The target is a bacterial multi-ubiquitin domain-containing protein.

Target sequence: MNQVDSQSAAAQQVPPAAKPDKHVVTVTVDGQAKEVARGNHLVSEFKASVGVPADYELDQVVDGEFKPLADDATLHIKGGEVFVSHVRRGGSS

Starting nanobody, numbered sequentially along the chain: QVQLQESGGGLVQAGGSLRLSCAVSGISVSESRMYWYRQAPGKQRELVAIIFPNDFILYADSAKGRFTISRDNTKNTVYLQMDNLKPEDTAVYYCNAEYGGREYWGQGTQVTVSS

Backbone model:
Amino acid sequence: MNQVDSQSAAAQQVPPAAKPDKHVVTVTVDGQAKEVARGNHLVSEFKASVGVPADYELDQVVDGEFKPLADDATLHIKGGEVFVSHVRRGGSS
Amino acid sequence: QVQLQESGGGLVQAGGSLRLSCAVSGISVSESRMYWYRQAPGKQRELVAIIFPNDFILYADSAKGRFTISRDNTKNTVYLQMDNLKPEDTAVYYCNAEYGGREYWGQGTQVTVSS
């Protein structure tokens, strides 16, 4: 007799208490903490993942300098990076 | 109409202090991203400090530990307290606001630090 309960038993009971994900790190964007994947990101995709509008410029704050990031560049995230966004001059919008 | 008016610049000896003010009308500083920039003769304008609506603050490396950005929402005014001034801090200082997808600039105030 195949007893298939609503499958309520198996997989869903344990909330994911374990968080061994060393692949997620925290950065700061416009003064707000964001959790992002560690490693390489296309800047345009990174902006979307942290809520920066596509037509905004993203700057990284490095050693007190504000460095613009091109949308087609690769951004390497290690954790702890600080970004600001602002309206791009001459863009759409 | 949005207007930003800087004041508090002047001549000061090295080691001294100045407090700049940026009085704002037409928008709320509490809802704006507020900036200080400076431009020395023959140099590009550089960012000095930012204060965000949520009170997060960033400083350029040249300002860290010596300058303090703040705001008074009751007076709709942003400040830059500048301590331990050096001759290399000589520049025109500009207030800038980002609100509603637009930027607004003040006219600048001259800071001159003599050695």
């Amino acid at each position: 007799m195949n007893q298939v309960d609503s499958q309520s038993a198996a997989a869903q009971q344990v909330p994911p208490a374990a968080k061994p994900d060393k692949h997620v790190v925290t950065v700061t964007v416009d003064g707000q903490a964001k959790e992002v994947a560690r490693g390489n990101h296309l800047v345009s995709e990174f902006k979307a993942s942290v809520g920066v509008p596509a037509d905004y410029e993203l700057d990284q704050v490095v050693d007190g300098e504000f460095k613009p990031l091109a949308d087609d560049a690769t951004l390497h995230i290690k954790g702890g990076e600080v970004f600001v966004s602002h309206v791009r001059r001459g863009g759409s919008s | 109409q949005v207007q930003l008016q800087e004041s508090g610049g002047g001549l000061v000896q090295a080691g001294g202090s100045l407090r700049l003010s940026c009085a704002v009308s037409g928008i709320s500083v509490s809802e704006s991203r507020m900036y200080w920039y400076r431009q020395a003769p023959g140099k590009q304008r550089e960012l000095v400090a930012i204060i965000f609506p949520n009170d997060f603050i960033l400083y350029a490396d040249s300002a860290k530990g010596r300058f303090t950005i703040s705001r008074d929402n009751t007076k709709n005014t942003v400040y830059l307290q500048m301590d331990n001034l050096k001759p290399e801090d000589t520049a025109v200082y500009y207030c800038n606001a980002e609100y509603g997808g637009r930027e607004y600039w003040g006219q600048g105030t001259q800071v001159t630090v003599s050695s």

All structures and binding outcomes here come from prediction, not measurement.

## Variant 1: Y35T, F56I

The Y35T/F56I variant is predicted to bind less favorably than the starting nanobody, our first baseline. Originally, F56 in CDR2 packs against the target's T28 and G31, while Y35 in CDR1 only grazes target H86. The variant has no reliable pose. A branched isoleucine may cover that surface less well than a flat ring, though Y35T could also contribute.

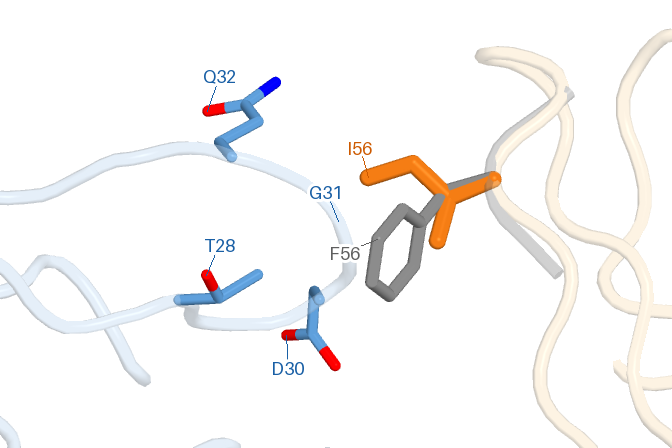
F56I near target T28, D30, G31 and Q32, with the variant overlaid on the earlier pose (old side chain gray, new orange, target blue). Throughout, dashed lines are the polar contacts of just the one model drawn; the discussion ignores those that don't recur across predictions.

## Variant 2: Y35S, F56Y, R102F

Binding-wise, the Y35S/F56Y/R102F variant is predicted to be greatly improved. Y56 keeps the ring against target T28 and G31 and adds a hydroxyl. S35 makes no lasting contact with the target, nor does CDR3 position 102 before or after. Elsewhere, framework D61 gains packing and a backbone-to-backbone hydrogen bond with target G64, while the binder's I50 loses contact with target F66.

The backbone bond may help anchor the nanobody, but no single mutation can be credited. All three carry forward into the new baseline.

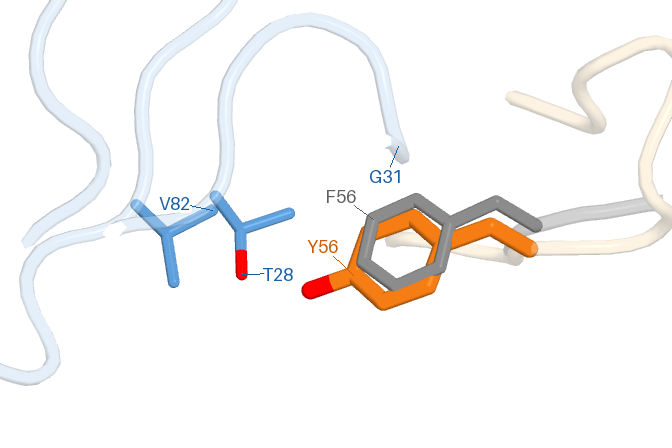
F56Y beside target T28, G31 and V82.

## Variant 3: Y56L, F102H

The computed outcome for Y56L with F102H is a large loss against the baseline. No dependable pose emerges. Leucine is hydrophobic but lacks the flat face that Y56 lays on target T28 and G31. Since F102 has no steady contact to lose, position 56 is the likelier cause.

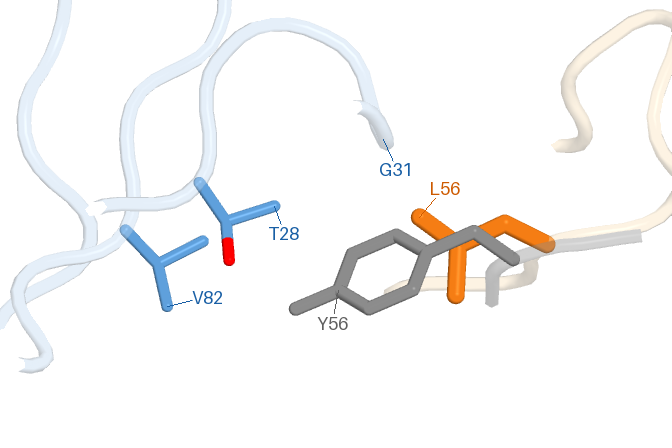
Y56L with target T28, G31 and V82.

## Variant 4: Y56K, F102L

Y56K with F102L sends predicted affinity sharply down. The complex cannot be placed with confidence. Lysine puts a flexible, charged chain where the ring meets target T28 and G31, neither of which offers a countercharge. F102L keeps its position hydrophobic and seems the milder change.

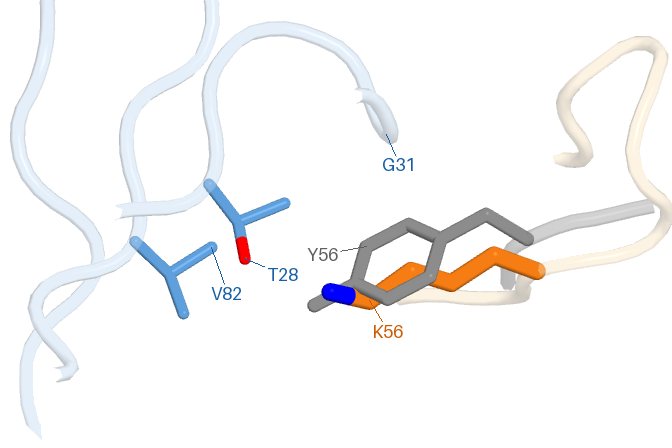
Y56K next to target T28, G31 and V82.

## Variant 5: N54S, Y56E, E103M

The N54S/Y56E/E103M variant is expected to bind far less favorably than the baseline. Its pose is uncertain, and each mutation alters a working contact. In CDR2, N54 hydrogen-bonds to the backbone of target G31, which a shorter serine may not reach, and glutamate replaces the packing ring of Y56. In CDR3, E103 forms a salt bridge with target R88 that neutral methionine cannot make. These effects cannot be separated.

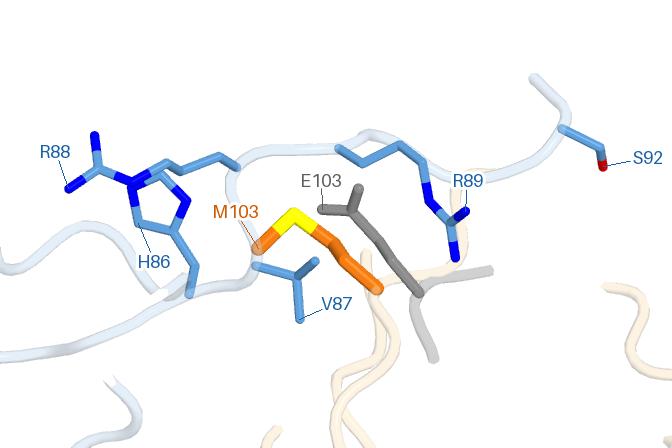
E103M near target H86, V87, R88 and R89.

## Variant 6: Y56F, G101R, E103A

Predicted binding is essentially unchanged for Y56F/G101R/E103A. F56 still rests on target T28 and G31 and also touches V82, suggesting that the ring matters more than the hydroxyl.

In CDR3, G101 only brushes the target's Y56 and V87, whereas R101 packs against target P53 and forms a salt bridge with target D55. A103 gives up the bridge to target R88 and packs on V87, and the binder's E98 gains packing with target H86. Gains and losses may cancel, and the baseline stays.

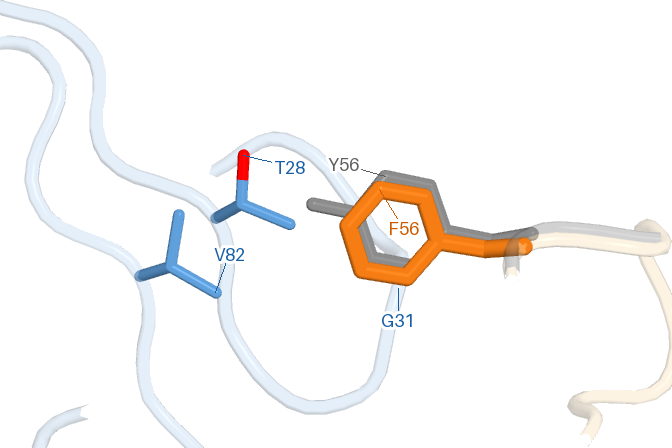
Y56F against target T28, G31 and V82.

## Variant 7: F52R, Y59F, F102H

Relative to the baseline, F52R/Y59F/F102H is a heavy predicted loss. No trustworthy pose is found. In the baseline, F52 of CDR2 lies across target D30, G31 and V84. Arginine could in principle pair with D30, but it probably fits poorly against the nonpolar V84. The other mutations affect more peripheral residues: Y59 only skims target G64 and F66, and F102 has no steady partner.

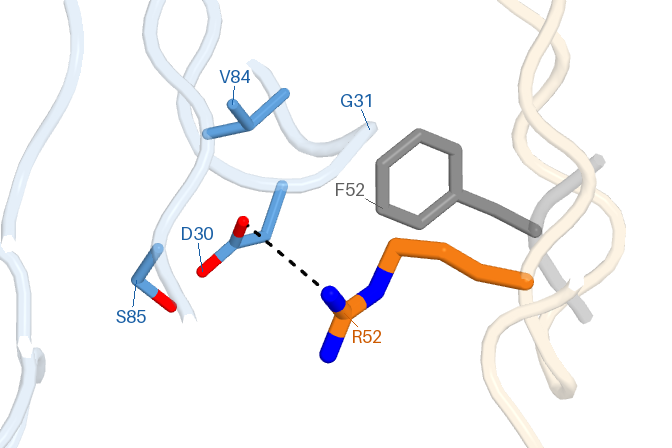
F52R among target D30, G31, V84 and S85.

## Variant 8: F52V, E103D

Expected affinity falls steeply with F52V and E103D. The binding geometry is left unresolved. Valine is nonpolar but probably too small to span target D30, G31 and V84 as F52 does. Aspartate keeps the charge of E103 but shortens its reach toward target R88, so two conservative-looking changes both remove length from a contact.

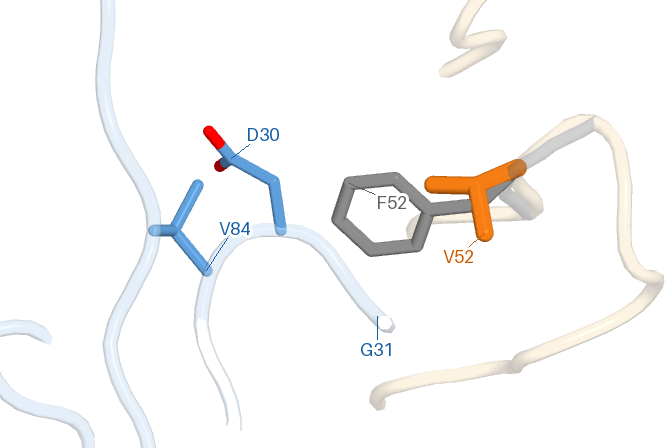
F52V near target D30, G31 and V84, with the variant overlaid on the earlier pose.

## Variant 9: F52M, Y56N, G101I

The F52M/Y56N/G101I variant is predicted to bind much less favorably than the baseline. It yields no convincing pose. Both CDR2 rings that cover the surface around target G31 are gone, replaced by flexible methionine and small, polar asparagine. Glycine has no side chain, so a flat ring can lie close to its backbone, a fit these replacements may not reproduce. G101I also adds bulk where the binder only brushes the target.

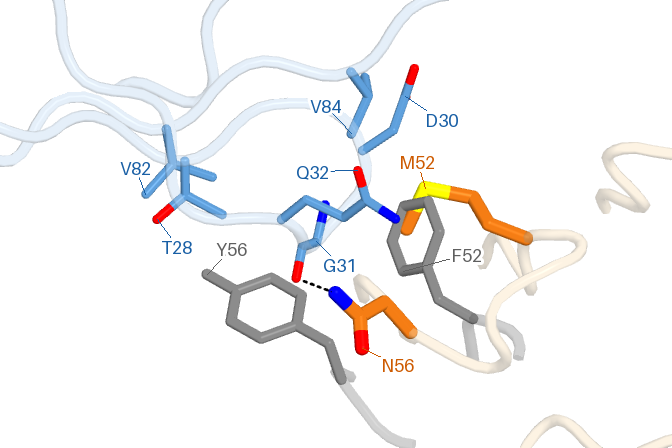
Y56N and F52M near target T28, D30, G31 and V84.

## Variant 10: F52W, Y56Q, F102W

For F52W/Y56Q/F102W, predicted binding is severely impaired. There is no reliable pose to inspect. Tryptophan keeps position 52 aromatic but may be too large for the space by target D30 and V84. However, Y56Q also removes the ring from target T28 and G31, and F102W enlarges a CDR3 residue, so this is not a clean test of tryptophan at 52.

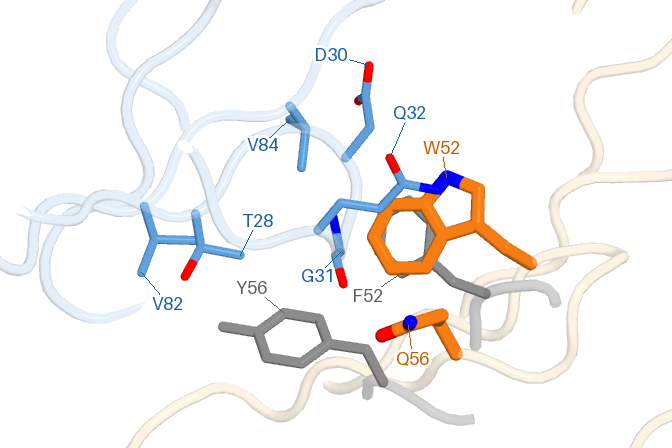
F52W and Y56Q beside target T28, D30, G31 and V84.

## Variant 11: I50V, E98T, F102M

The modelled result for I50V/E98T/F102M is a large loss against the baseline. The pose is uncertain even though both CDR2 rings remain. In the baseline, I50 of CDR2 packs against target V84, and E98 of CDR3 hydrogen-bonds to target H86. Valine and threonine are shorter and may fall short of these partners. F102M removes no steady contact, although an indirect effect is possible.

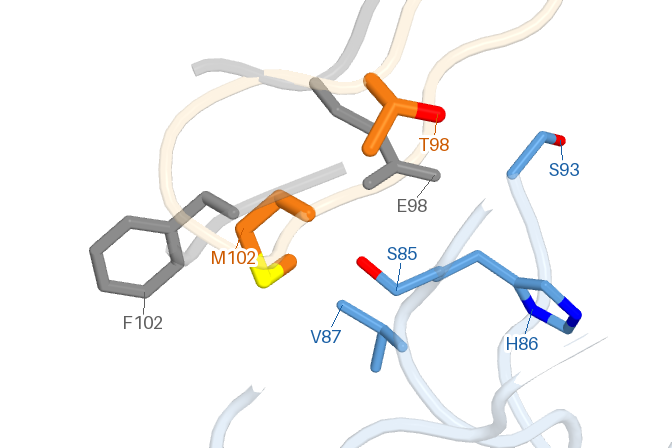
E98T and F102M near target S85, H86 and V87.

## Variant 12: Y56G, F102T

Y56G with F102T lowers predicted affinity. The nanobody shifts on the target. G56 only grazes target D30, G31 and Q32, and T102, like F102, makes no steady contact. The binder's N54 gains packing and a backbone hydrogen bond with target Q32.

Meanwhile, CDR1 residue R33 loses its salt bridge to target D30 and its hydrogen bond to the S85 backbone, and framework L47 leaves target F66. The ring at 56 may therefore help hold the whole binder in position.

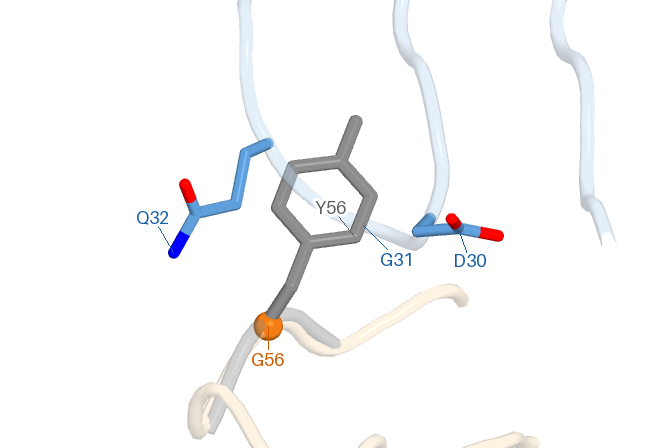
Y56G near target D30, G31 and Q32, with the old binder overlaid on the new pose.

## Variant 13: Y99F, F102S, E103D

The Y99F/F102S/E103D variant is predicted to bind less favorably than the baseline. CDR3 position 99 does not consistently reach the target with either ring, S102 lightly touches target V87, and D103 forms a salt bridge with target R89 in place of R88. These contacts do not clearly explain the decline. Because a pose survives with E103D here, F52V looks the more damaging mutation in variant 8.

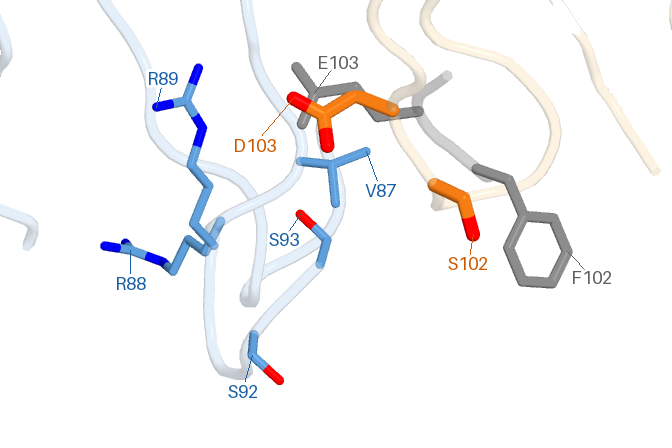
E103D and F102S near target V87, R88 and R89.

## Variant 14: F52K, Y59T

Computed binding is strongly impaired for F52K with Y59T. No pose is dependable. As with arginine, a positive charge near target D30 apparently cannot replace the packing of F52 across D30, G31 and V84. Y59T also removes a ring that skims target G64 and F66, so it may share responsibility.

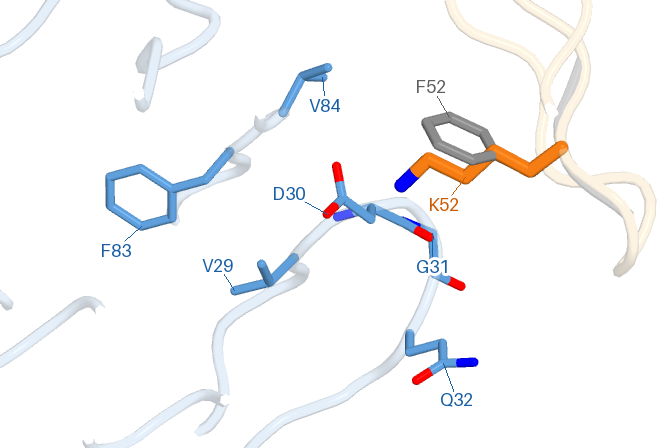
F52K near target D30, G31 and V84, with the variant overlaid on the earlier pose.

## Variant 15: R33K, M34L

Compared with the baseline, R33K with M34L is a large predicted gain. In CDR1, K33 keeps the hydrogen bond that R33 makes to the backbone of target S85, but trades the D30 salt bridge for a hydrogen bond to target H86. The binder's E98 also gains packing against H86.

Lysine's smaller tip may suit this stretch of strand better. Position 34 has no regular partner on the target with either side chain, but leucine could help by supporting the loop. Both mutations join the baseline.

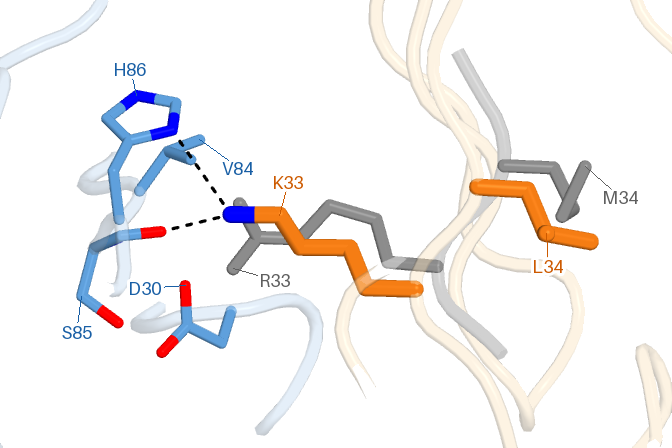
R33K and M34L near target D30, V84, S85 and H86.

## Variant 16: V29I, L58V, E103S

V29I/L58V/E103S raises predicted affinity. In CDR2, L58 packs against target F66 and V82, whereas V58 packs against target V61 and F66, so the compact side chain may sit better in this hydrophobic patch. E103 in the current baseline already packs on target V87 instead of bridging to R88, and S103 keeps that contact without the charge. CDR1 position 29 makes no lasting contact with the target before or after. The benefit cannot be assigned to one mutation, and all three are kept.

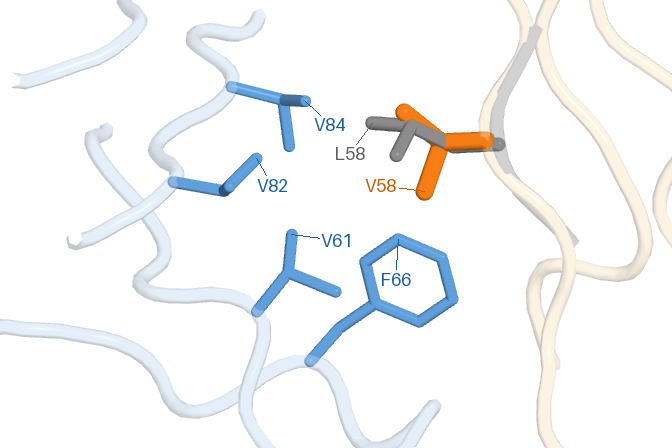
L58V among target V61, F66, V82 and V84.

## What the predictions favor

Variant 16 is the best design overall, with a confidently modelled interface and far better predicted binding than the start. It carries V29I, R33K, M34L, Y35S, F56Y, L58V, R102F and E103S.

Final sequence: QVQLQESGGGLVQAGGSLRLSCAVSGISISESKLSWYRQAPGKQRELVAIIFPNDYIVYADSAKGRFTISRDNTKNTVYLQMDNLKPEDTAVYYCNAEYGGFSYWGQGTQVTVSS

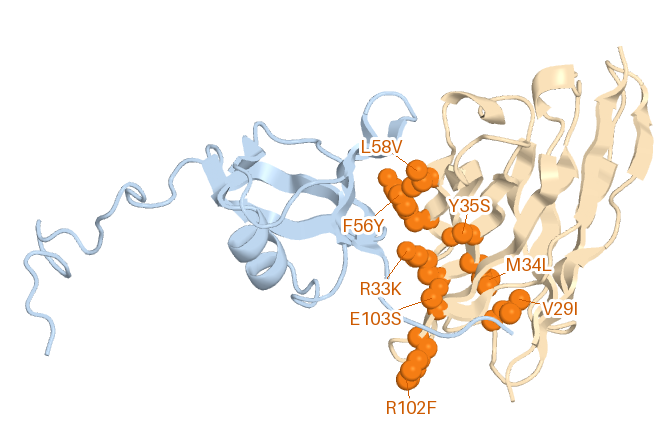
The final complex, with the target pale blue, the binder pale orange and side chains that differ from the start as orange spheres.

The predictions favor two aromatic residues in CDR2: phenylalanine at 52 against target D30 and V84, and tyrosine or phenylalanine at 56 against target T28 and G31. Nonpolar binder residues L47, I50 and V58 cover the patch formed by target V61, F66 and V84.

Hydrogen bonds complete the interface, many of them to the target's backbone. The binder's K33 bonds to target S85 and H86, N54 to G31, D61 through its own backbone to G64, and E98 to V87 while packing on H86. Salt bridges appear dispensable, and a small neutral residue at 103 is enough to meet target V87.

Avoid replacing F52 or putting a nonaromatic residue at 56, and be cautious about shortening I50, N54 or E98. Every variant that did so is predicted to bind worse, although each also carried other mutations.